Interviewer: The target is a histidine phosphatase family protein from Chitinophagaceae: MKKIILIILSLFLMYKMQAQTTFILIRHAEKDTTMQGATMMNANPNLSKSGLQRAENLVTVLKDYKPDEIYSTNFIRTKSTVTPLAKKFSKEIVMYDYTKLNSFADSLLLKQHKTIVIAGHNNTTPALVNLLIKQNKFTTLEETVYNKIFIVTVKNQEADVKVITY

The starting design is an 86-residue minibinder: EINLEKMSIRELKDFRQNAKEYLQNLIAKDDKAAKKSYKKFSKEAQAAFAEWFKEVVEGDLEESRQDFVRNLKELIKEISAELKKR

The two are predicted to dock like this:
């Protein structure tokens, strides 16, 4: 009995050590910049027409990743960016607090054998990537850059990051 | 929504000055000064800007800061145009 328990514990530990998680991080797509009454611009705009098209294109670009979990900040533009993807894979969009990125990154790094999509913003998305890779590699995206996907693969506590344009 | 046409000349001048001070503090990323100057806005203006204030000053969301700065510049221009009509 003790030998069987040790074998099971050893296999469990080996499984945990070989686990890979893929994080797919994006800034929200293009937002509507038209303002009703210029003095009272909308702080929570919808996606523009181009942004809606980009959100649909995200489904095609990510077709082979099969997300297990989808996260968004609580803004219309970030949620709308991942809504077509969430519908495609029948996933809920889980909200996260963009003011608590350190603790969010810690919770994400505990995930194993997962593909996780995360929608954020021009400064918070690269900041979250840096937290996941434990390096200060990326800076705030320029205001007009909506077409980058950060793909972070974590395996054996080592992180690899690639950036694709879509 | 803020209606500039319903504001007195004194209210418009005060609003413009408060907007200029707040804008300066946002550009400088001085959260303490931004919070102080924000309180100088009327209650109506504070309510209208509340989501922006939360995102920028409390949440440090950079895209919202950039948007708020642009919109405050436009607001100041609109207040100045309204004053010129008077």
């Amino acid at each position: 009995m003790k030998k069987i328990i040790l074998i099971i514990l050893s296999l469990f530990l080996m499984y945990k050590m070989q686990a890979q998680t893929t994080f797919i991080l994006i800034r929200h797509a293009e937002k509507d910049t038209t303002m009703q009454g210029a003095t009272m611009m909308n702080a929570n705009p919808n996606l523009s027409k181009s942004g809606l098209q980009r959100a649909e294109n995200l489904v095609t670009v990510l077709k082979d990743y099969k997300p297990d979990e989808i996260y968004s900040t609580n803004f219309i533009r970030t949620k709308s960016t991942v809504t077509p993807l969430a519908k495609k894979f029948s996933k809920e969009i889980v909200m996260y607090d963009y003011t608590k990125l350190n603790s969010f990154a810690d919770s994400l790094l505990l995930k194993q054998h997962k593909t996780i999509v995360i929608a954020g913003h021009n400064n918070t998305t690269p900041a979250l990537v840096n937290l996941l890779i434990k390096q200060n590699k990326f800076t705030t995206l320029e205001e007009t850059v909506y077409n980058k996907i950060f793909i972070v693969t974590v395996k054996n506590q080592e992180a690899d990051v690639k950036v694709i344009t879509y | 929504e803020i209606n500039l046409e319903k504001m007195s000349i004194r209210e418009l001048k005060d609003f413009r000055q408060n907007a200029k001070e707040y804008l300066q503090n946002l550009i400088a990323k001085d959260d303490k000064a931004a919070k102080k100057s924000y309180k100088k806005f009327s209650k109506e203006a504070q309510a209208a800007f509340a989501e922006w204030f939360k995102e920028v000053v409390e949440g440090d969301l950079e895209e919202s800061r950039q948007d708020f700065v642009r919109n405050l510049k436009e607001l100041i221009k609109e207040i100045s145009a309204e004053l010129k009509k008077r």

Where do they meet?

Designer: Mostly on target loops. There is a polar pocket around R27, H28, K31, R77, N122 and N123, with E143 nearby, a patch of rings formed by F75, Y98 and H121, and a methionine-rich stretch from G37 to A43. The binder presents its third and fourth helices and the loop between them. All structures and binding outcomes here are computed, not measured.

Interviewer: Take the starting design as the template, meaning the best so far. Binder residue E62, on helix 4, rests against the target's N123 and hydrogen-bonds to it through the backbone. Does E62R improve binding?

Designer: No, a large regression is predicted. The mutant cannot be placed on the target with confidence, so there are no contacts to read. Reversing the charge beside a pocket rich in basic residues is a plausible cause.

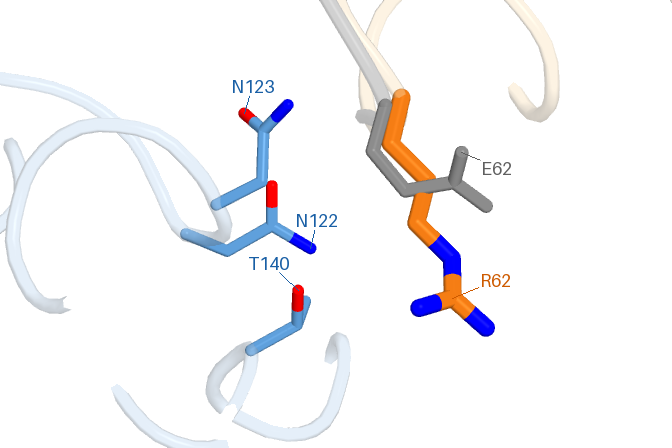
E62R near the target's N122, N123 and T140, with the old side chain gray, the new one orange and target residues blue. Throughout, dashed lines are the polar contacts of just the one model drawn; only those that persist from model to model count as bonds in the text.

Interviewer: F68, also on helix 4, only grazes the target's M41. Is the F68Y mutant a stronger binder than the template?

Designer: No, it is predicted to be weaker. Tyrosine keeps no consistent contact with the target. Its hydroxyl may be awkward in nonpolar surroundings, though so faint a contact explains little.

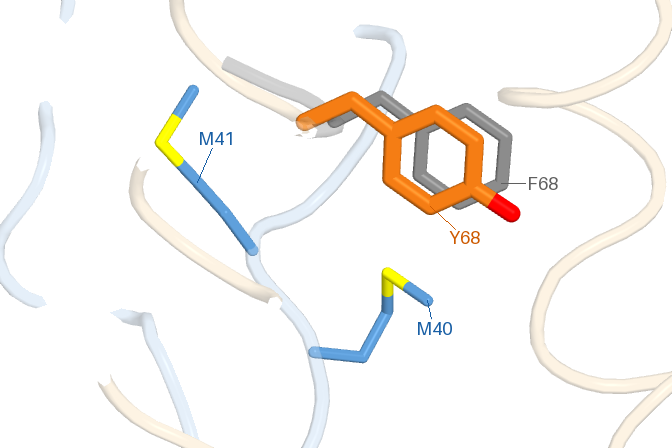
F68Y with the target's M40 and M41.

Interviewer: L61, in the binder's loop, nestles against the target's F75, Y98 and H121. Is binding gained or reduced with L61E?

Designer: Sharply reduced, in the prediction, and no reliable bound arrangement emerges. Leucine offers those rings a hydrophobic surface, whereas a carboxylate would probably have to shed water with little in return.

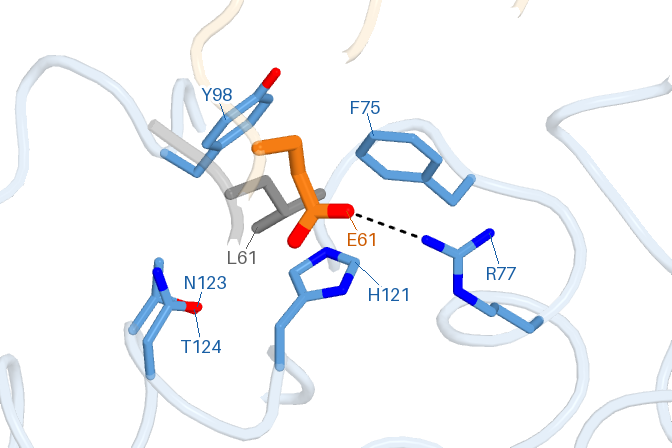
L61E among target residues including F75, Y98 and H121.

Interviewer: E63, on helix 4, forms salt bridges with the target's R27 and R77, a hydrogen bond to H28 and a backbone hydrogen bond to N122. Say what E63D does to the interaction.

Designer: It is predicted to tighten it, and this mutant becomes the template. Aspartate keeps all those partners. Meanwhile the binder's E62 gains contact with N122, its S64 hydrogen-bonds to R77, and its D67 meets M41. The shorter side chain may let the helix sit closer while delivering the same charge.

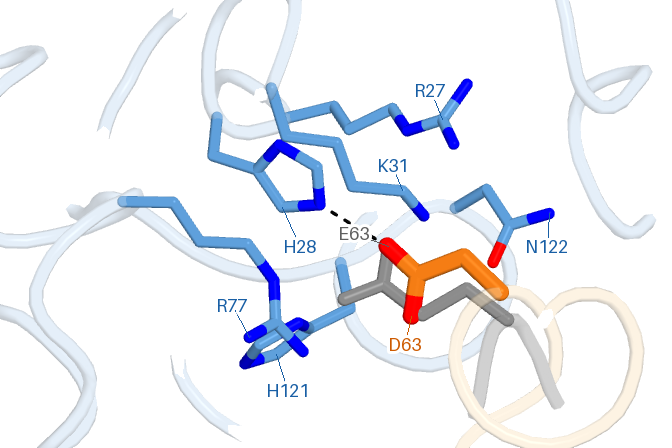
E63D with target residues including R27, H28, R77 and N122.

Interviewer: Back to L61, against the target's F75, Y98 and H121. Is L61D an improvement?

Designer: No, the modelled regression is large, and the binder's placement is again uncertain. Both acids fare badly, which suggests that the ring patch objects to the charge at either length.

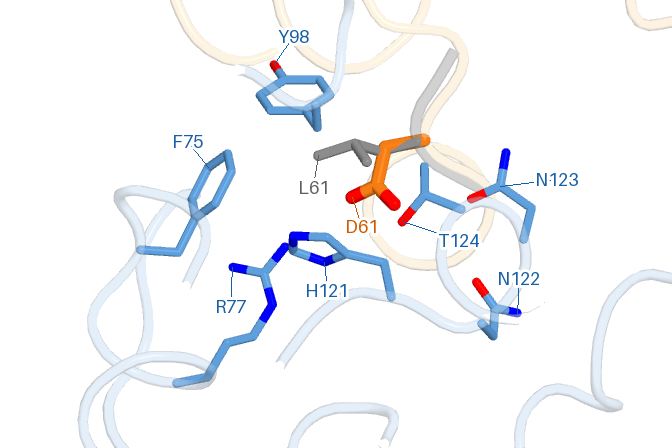
L61D laid onto the earlier design's pose, near the target's F75, Y98 and H121.

Interviewer: E62 now lies against the target's N122 and N123, with its backbone bond to N123, while L75 on helix 4 brushes the target's T39. Is the mutant with E62Q and L75S stronger?

Designer: No, it is expected to be much weaker. Yet Q62 keeps the same contacts, and S75 meets the target's A38 and hydrogen-bonds to its backbone. Losing a negative charge could matter, as could losing a leucine that supports the binder's fold. The two substitutions cannot be separated.

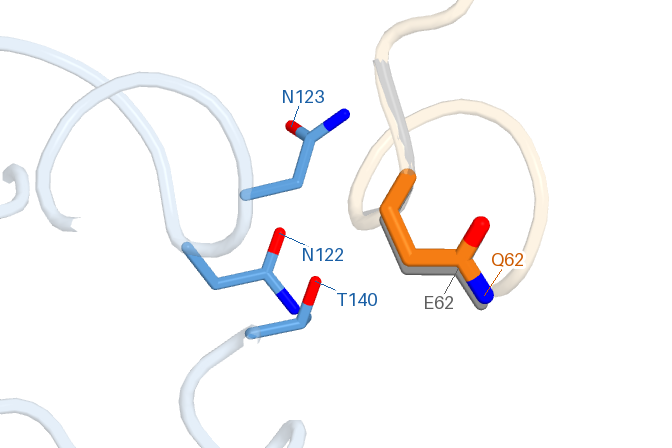
E62Q beside the target's N122, N123 and T140.

Interviewer: E55, on helix 3, leans on the target's F75. Is binding gained or reduced with E55Y?

Designer: Gained, according to the prediction, so Y55 joins D63 in the template. Tyrosine keeps F75 and also reaches the target's A43. A broad aromatic ring probably covers these nonpolar side chains better than glutamate does.

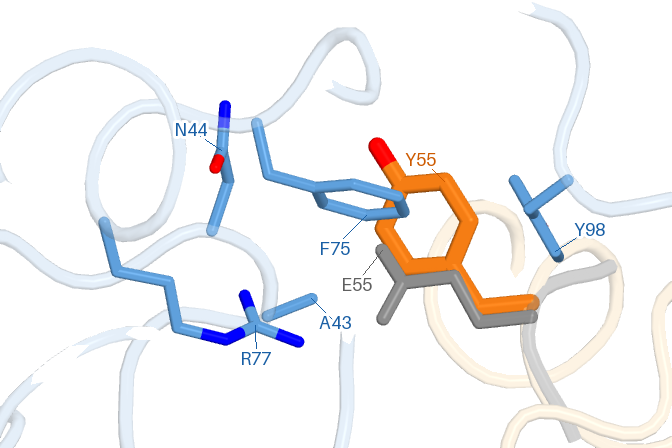
E55Y with target residues including A43 and F75.

Interviewer: On helix 4, N71 touches the target's M35, M40 and M41, and E74 touches M35. What do N71Y and E74R together do to the interaction?

Designer: They tighten it in the model, and both are carried forward. Y71 lies against M40, while R74 only skims the target's G37. The binder's E51 gains contact with A43, but its L4 loses A38, its E78 loses G37, and its S64 loses the bond to R77. An aromatic ring suits methionine, but the contacts give no clear explanation, and neither substitution can take the credit alone.

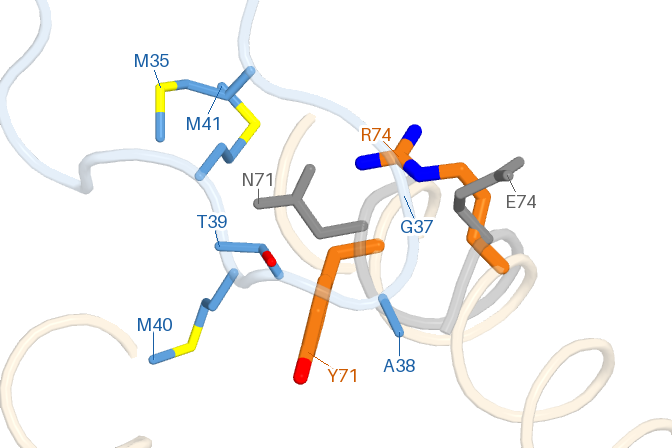
N71Y and E74R along target residues including M35, G37, M40 and M41.

Interviewer: G59 ends helix 3, in faint contact with the target's Y98 and T99. Does G59L represent an improvement?

Designer: No, a large regression is computed, even though leucine settles against Y98 and the binder's D63 adds a backbone hydrogen bond to K31. Glycine can adopt backbone angles that are costly for other residues, so leucine may strain the turn into the loop.

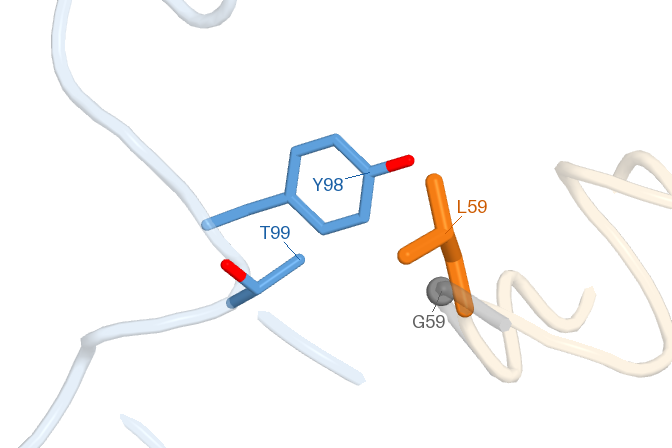
G59L next to the target's Y98 and T99.

Interviewer: E51 on helix 3 contacts the target's A43, and Q66 on helix 4 contacts its E143. Is the mutant with E51V and Q66Y stronger than the template?

Designer: No, weaker by prediction. Valine hardly reaches A43. Tyrosine stays against E143, but the binder's R70 loses its salt bridge to that residue, while D63 gains H121 and a backbone bond to K31. The ring might crowd out R70, although valine, which is poorly suited to helices, could also contribute.

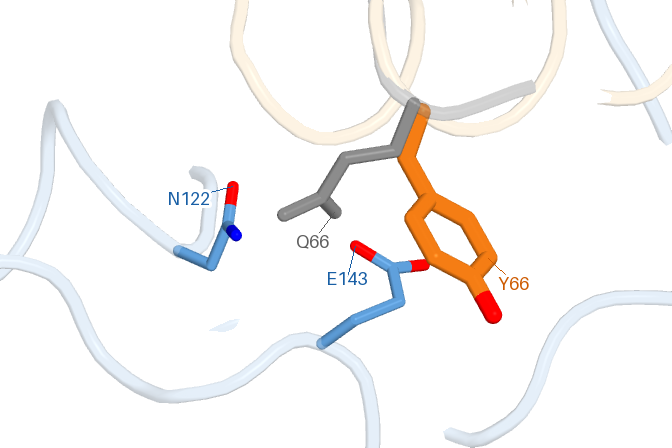
Q66Y near the target's N122 and E143.

Interviewer: In this template E62 touches the target's N122, N123 and T140, and Y71 touches M40. Is binding gained or reduced with E62D and Y71V?

Designer: The prediction is reduced binding. D62 keeps N123, backbone bond included, but loses N122 and T140. V71 contacts M40 and M41. Elsewhere, binder residues D63 and S64 gain bonds to K31 and R77 respectively, and E51 loses A43. Glutamate's reach may count as well as its charge, but the smaller side chain at 71 could equally be responsible.

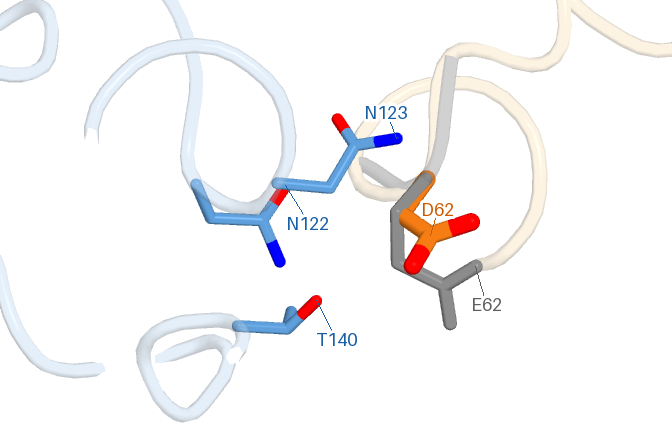
E62D with the target's N122, N123 and T140.

Interviewer: F49 on helix 3 rests on the target's M40, and R70 on helix 4 forms the salt bridge with E143. Say what F49W with R70Q does to the interaction.

Designer: The pair is expected to loosen it. Neither new residue stays in contact with the target, and the binder's E51 loses A43. Tryptophan may be too bulky for phenylalanine's place, and neutral glutamine cannot form a salt bridge. Either could account for the drop.

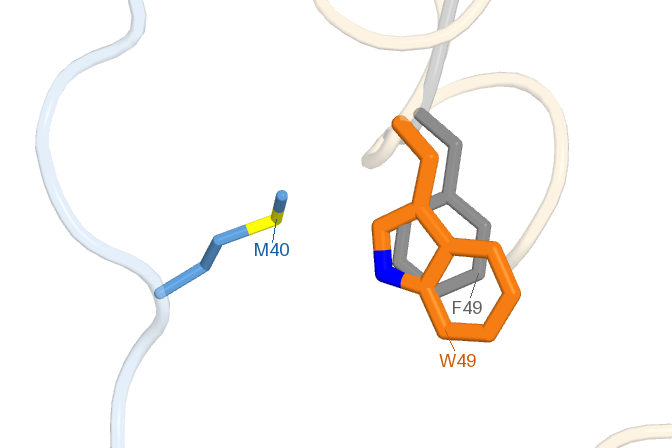
F49W near the target's M40.

Interviewer: L61 sits against the target's F75, Y98 and H121, and R74 just reaches G37. Are L61P and R74Q an improvement?

Designer: No, they give a large predicted regression. Proline still touches the same rings, and Q74 meets the target's A38. The binder's S64 bonds to R77 and its Y71 gains M41, while F49 loses M40. Proline is nonpolar but constrains the backbone, so it may distort the loop. A cost from R74Q cannot be excluded.

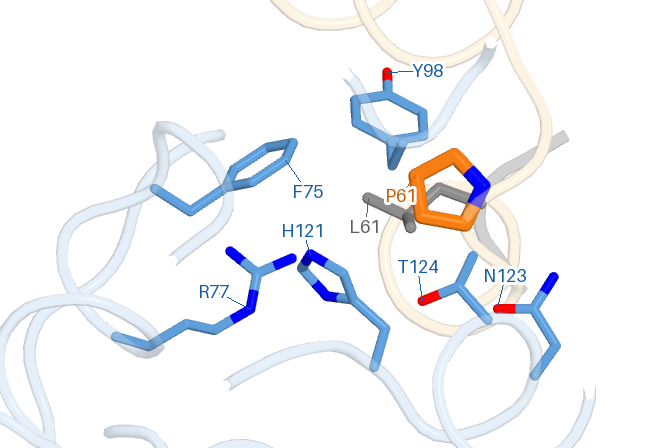
L61P among target residues including F75, Y98 and H121.

Interviewer: Y55 spans the target's A43 and F75. Is the Y55N mutant a stronger binder?

Designer: No, it is modelled as weaker. Asparagine keeps F75 but loses A43. The binder's F49 shifts from M40 to M41, Y71 gains M41 as D67 loses it, and S64 bonds to R77. Glutamate and asparagine both miss A43 and both trail tyrosine, suggesting that a large ring is useful here.

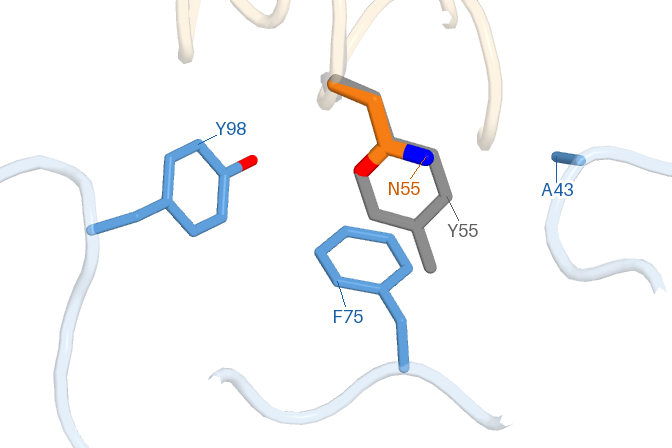
Y55N with the target's A43, F75 and Y98.

Interviewer: A48, on helix 3, makes glancing contact with the target's M40. Is binding gained or reduced with A48L?

Designer: Neither; predicted binding is about the same, and the template keeps alanine. Leucine finds no lasting contact with the target, so its extra bulk apparently goes unused.

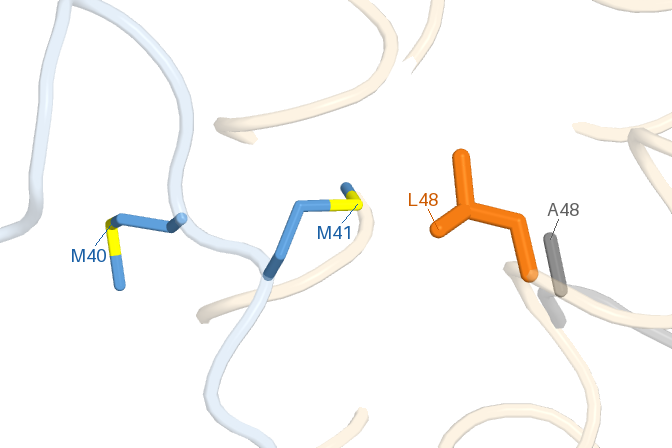
A48L near the target's M40 and M41.

Interviewer: Which design is best overall?

Designer: The one carrying E55Y, E63D, N71Y and E74R. It is predicted to bind far better than the start, with a confidently modelled interface: EINLEKMSIRELKDFRQNAKEYLQNLIAKDDKAAKKSYKKFSKEAQAAFAEWFKYVVEGDLEDSRQDFVRYLKRLIKEISAELKKR

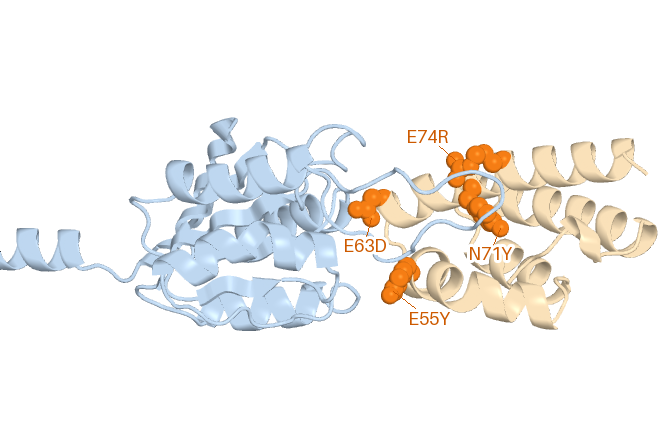
The final complex, with the target pale blue, the binder pale orange and the side chains that differ from the start as orange spheres.

Interviewer: What does this target want from a binder?

Designer: The predictions favor an acid at binder position 63, aspartate over glutamate, facing the target's R77 and H28. They favor leucine at 61 against F75, Y98 and H121, and tyrosine at 55 across A43 and F75. Glutamate at 62 is preferred beside N122 and N123, where binder residues 60, 62 and 63 make backbone hydrogen bonds.

Around that center, the best design sets aromatic F49, W52, F68 and Y71 against the target's M40, and pairs D67 with K31 and R70 with E143. W52 and D67 are never varied, and 49, 70, 71 and 74 change only in pairs, so their individual worth is less certain.

The predictions argue against acids at 61, arginine at 62, leucine in place of G59, tyrosine at 68 and asparagine at 55. Proline at 61 and loss of the R70 salt bridge are also suspect, though each comes with another change.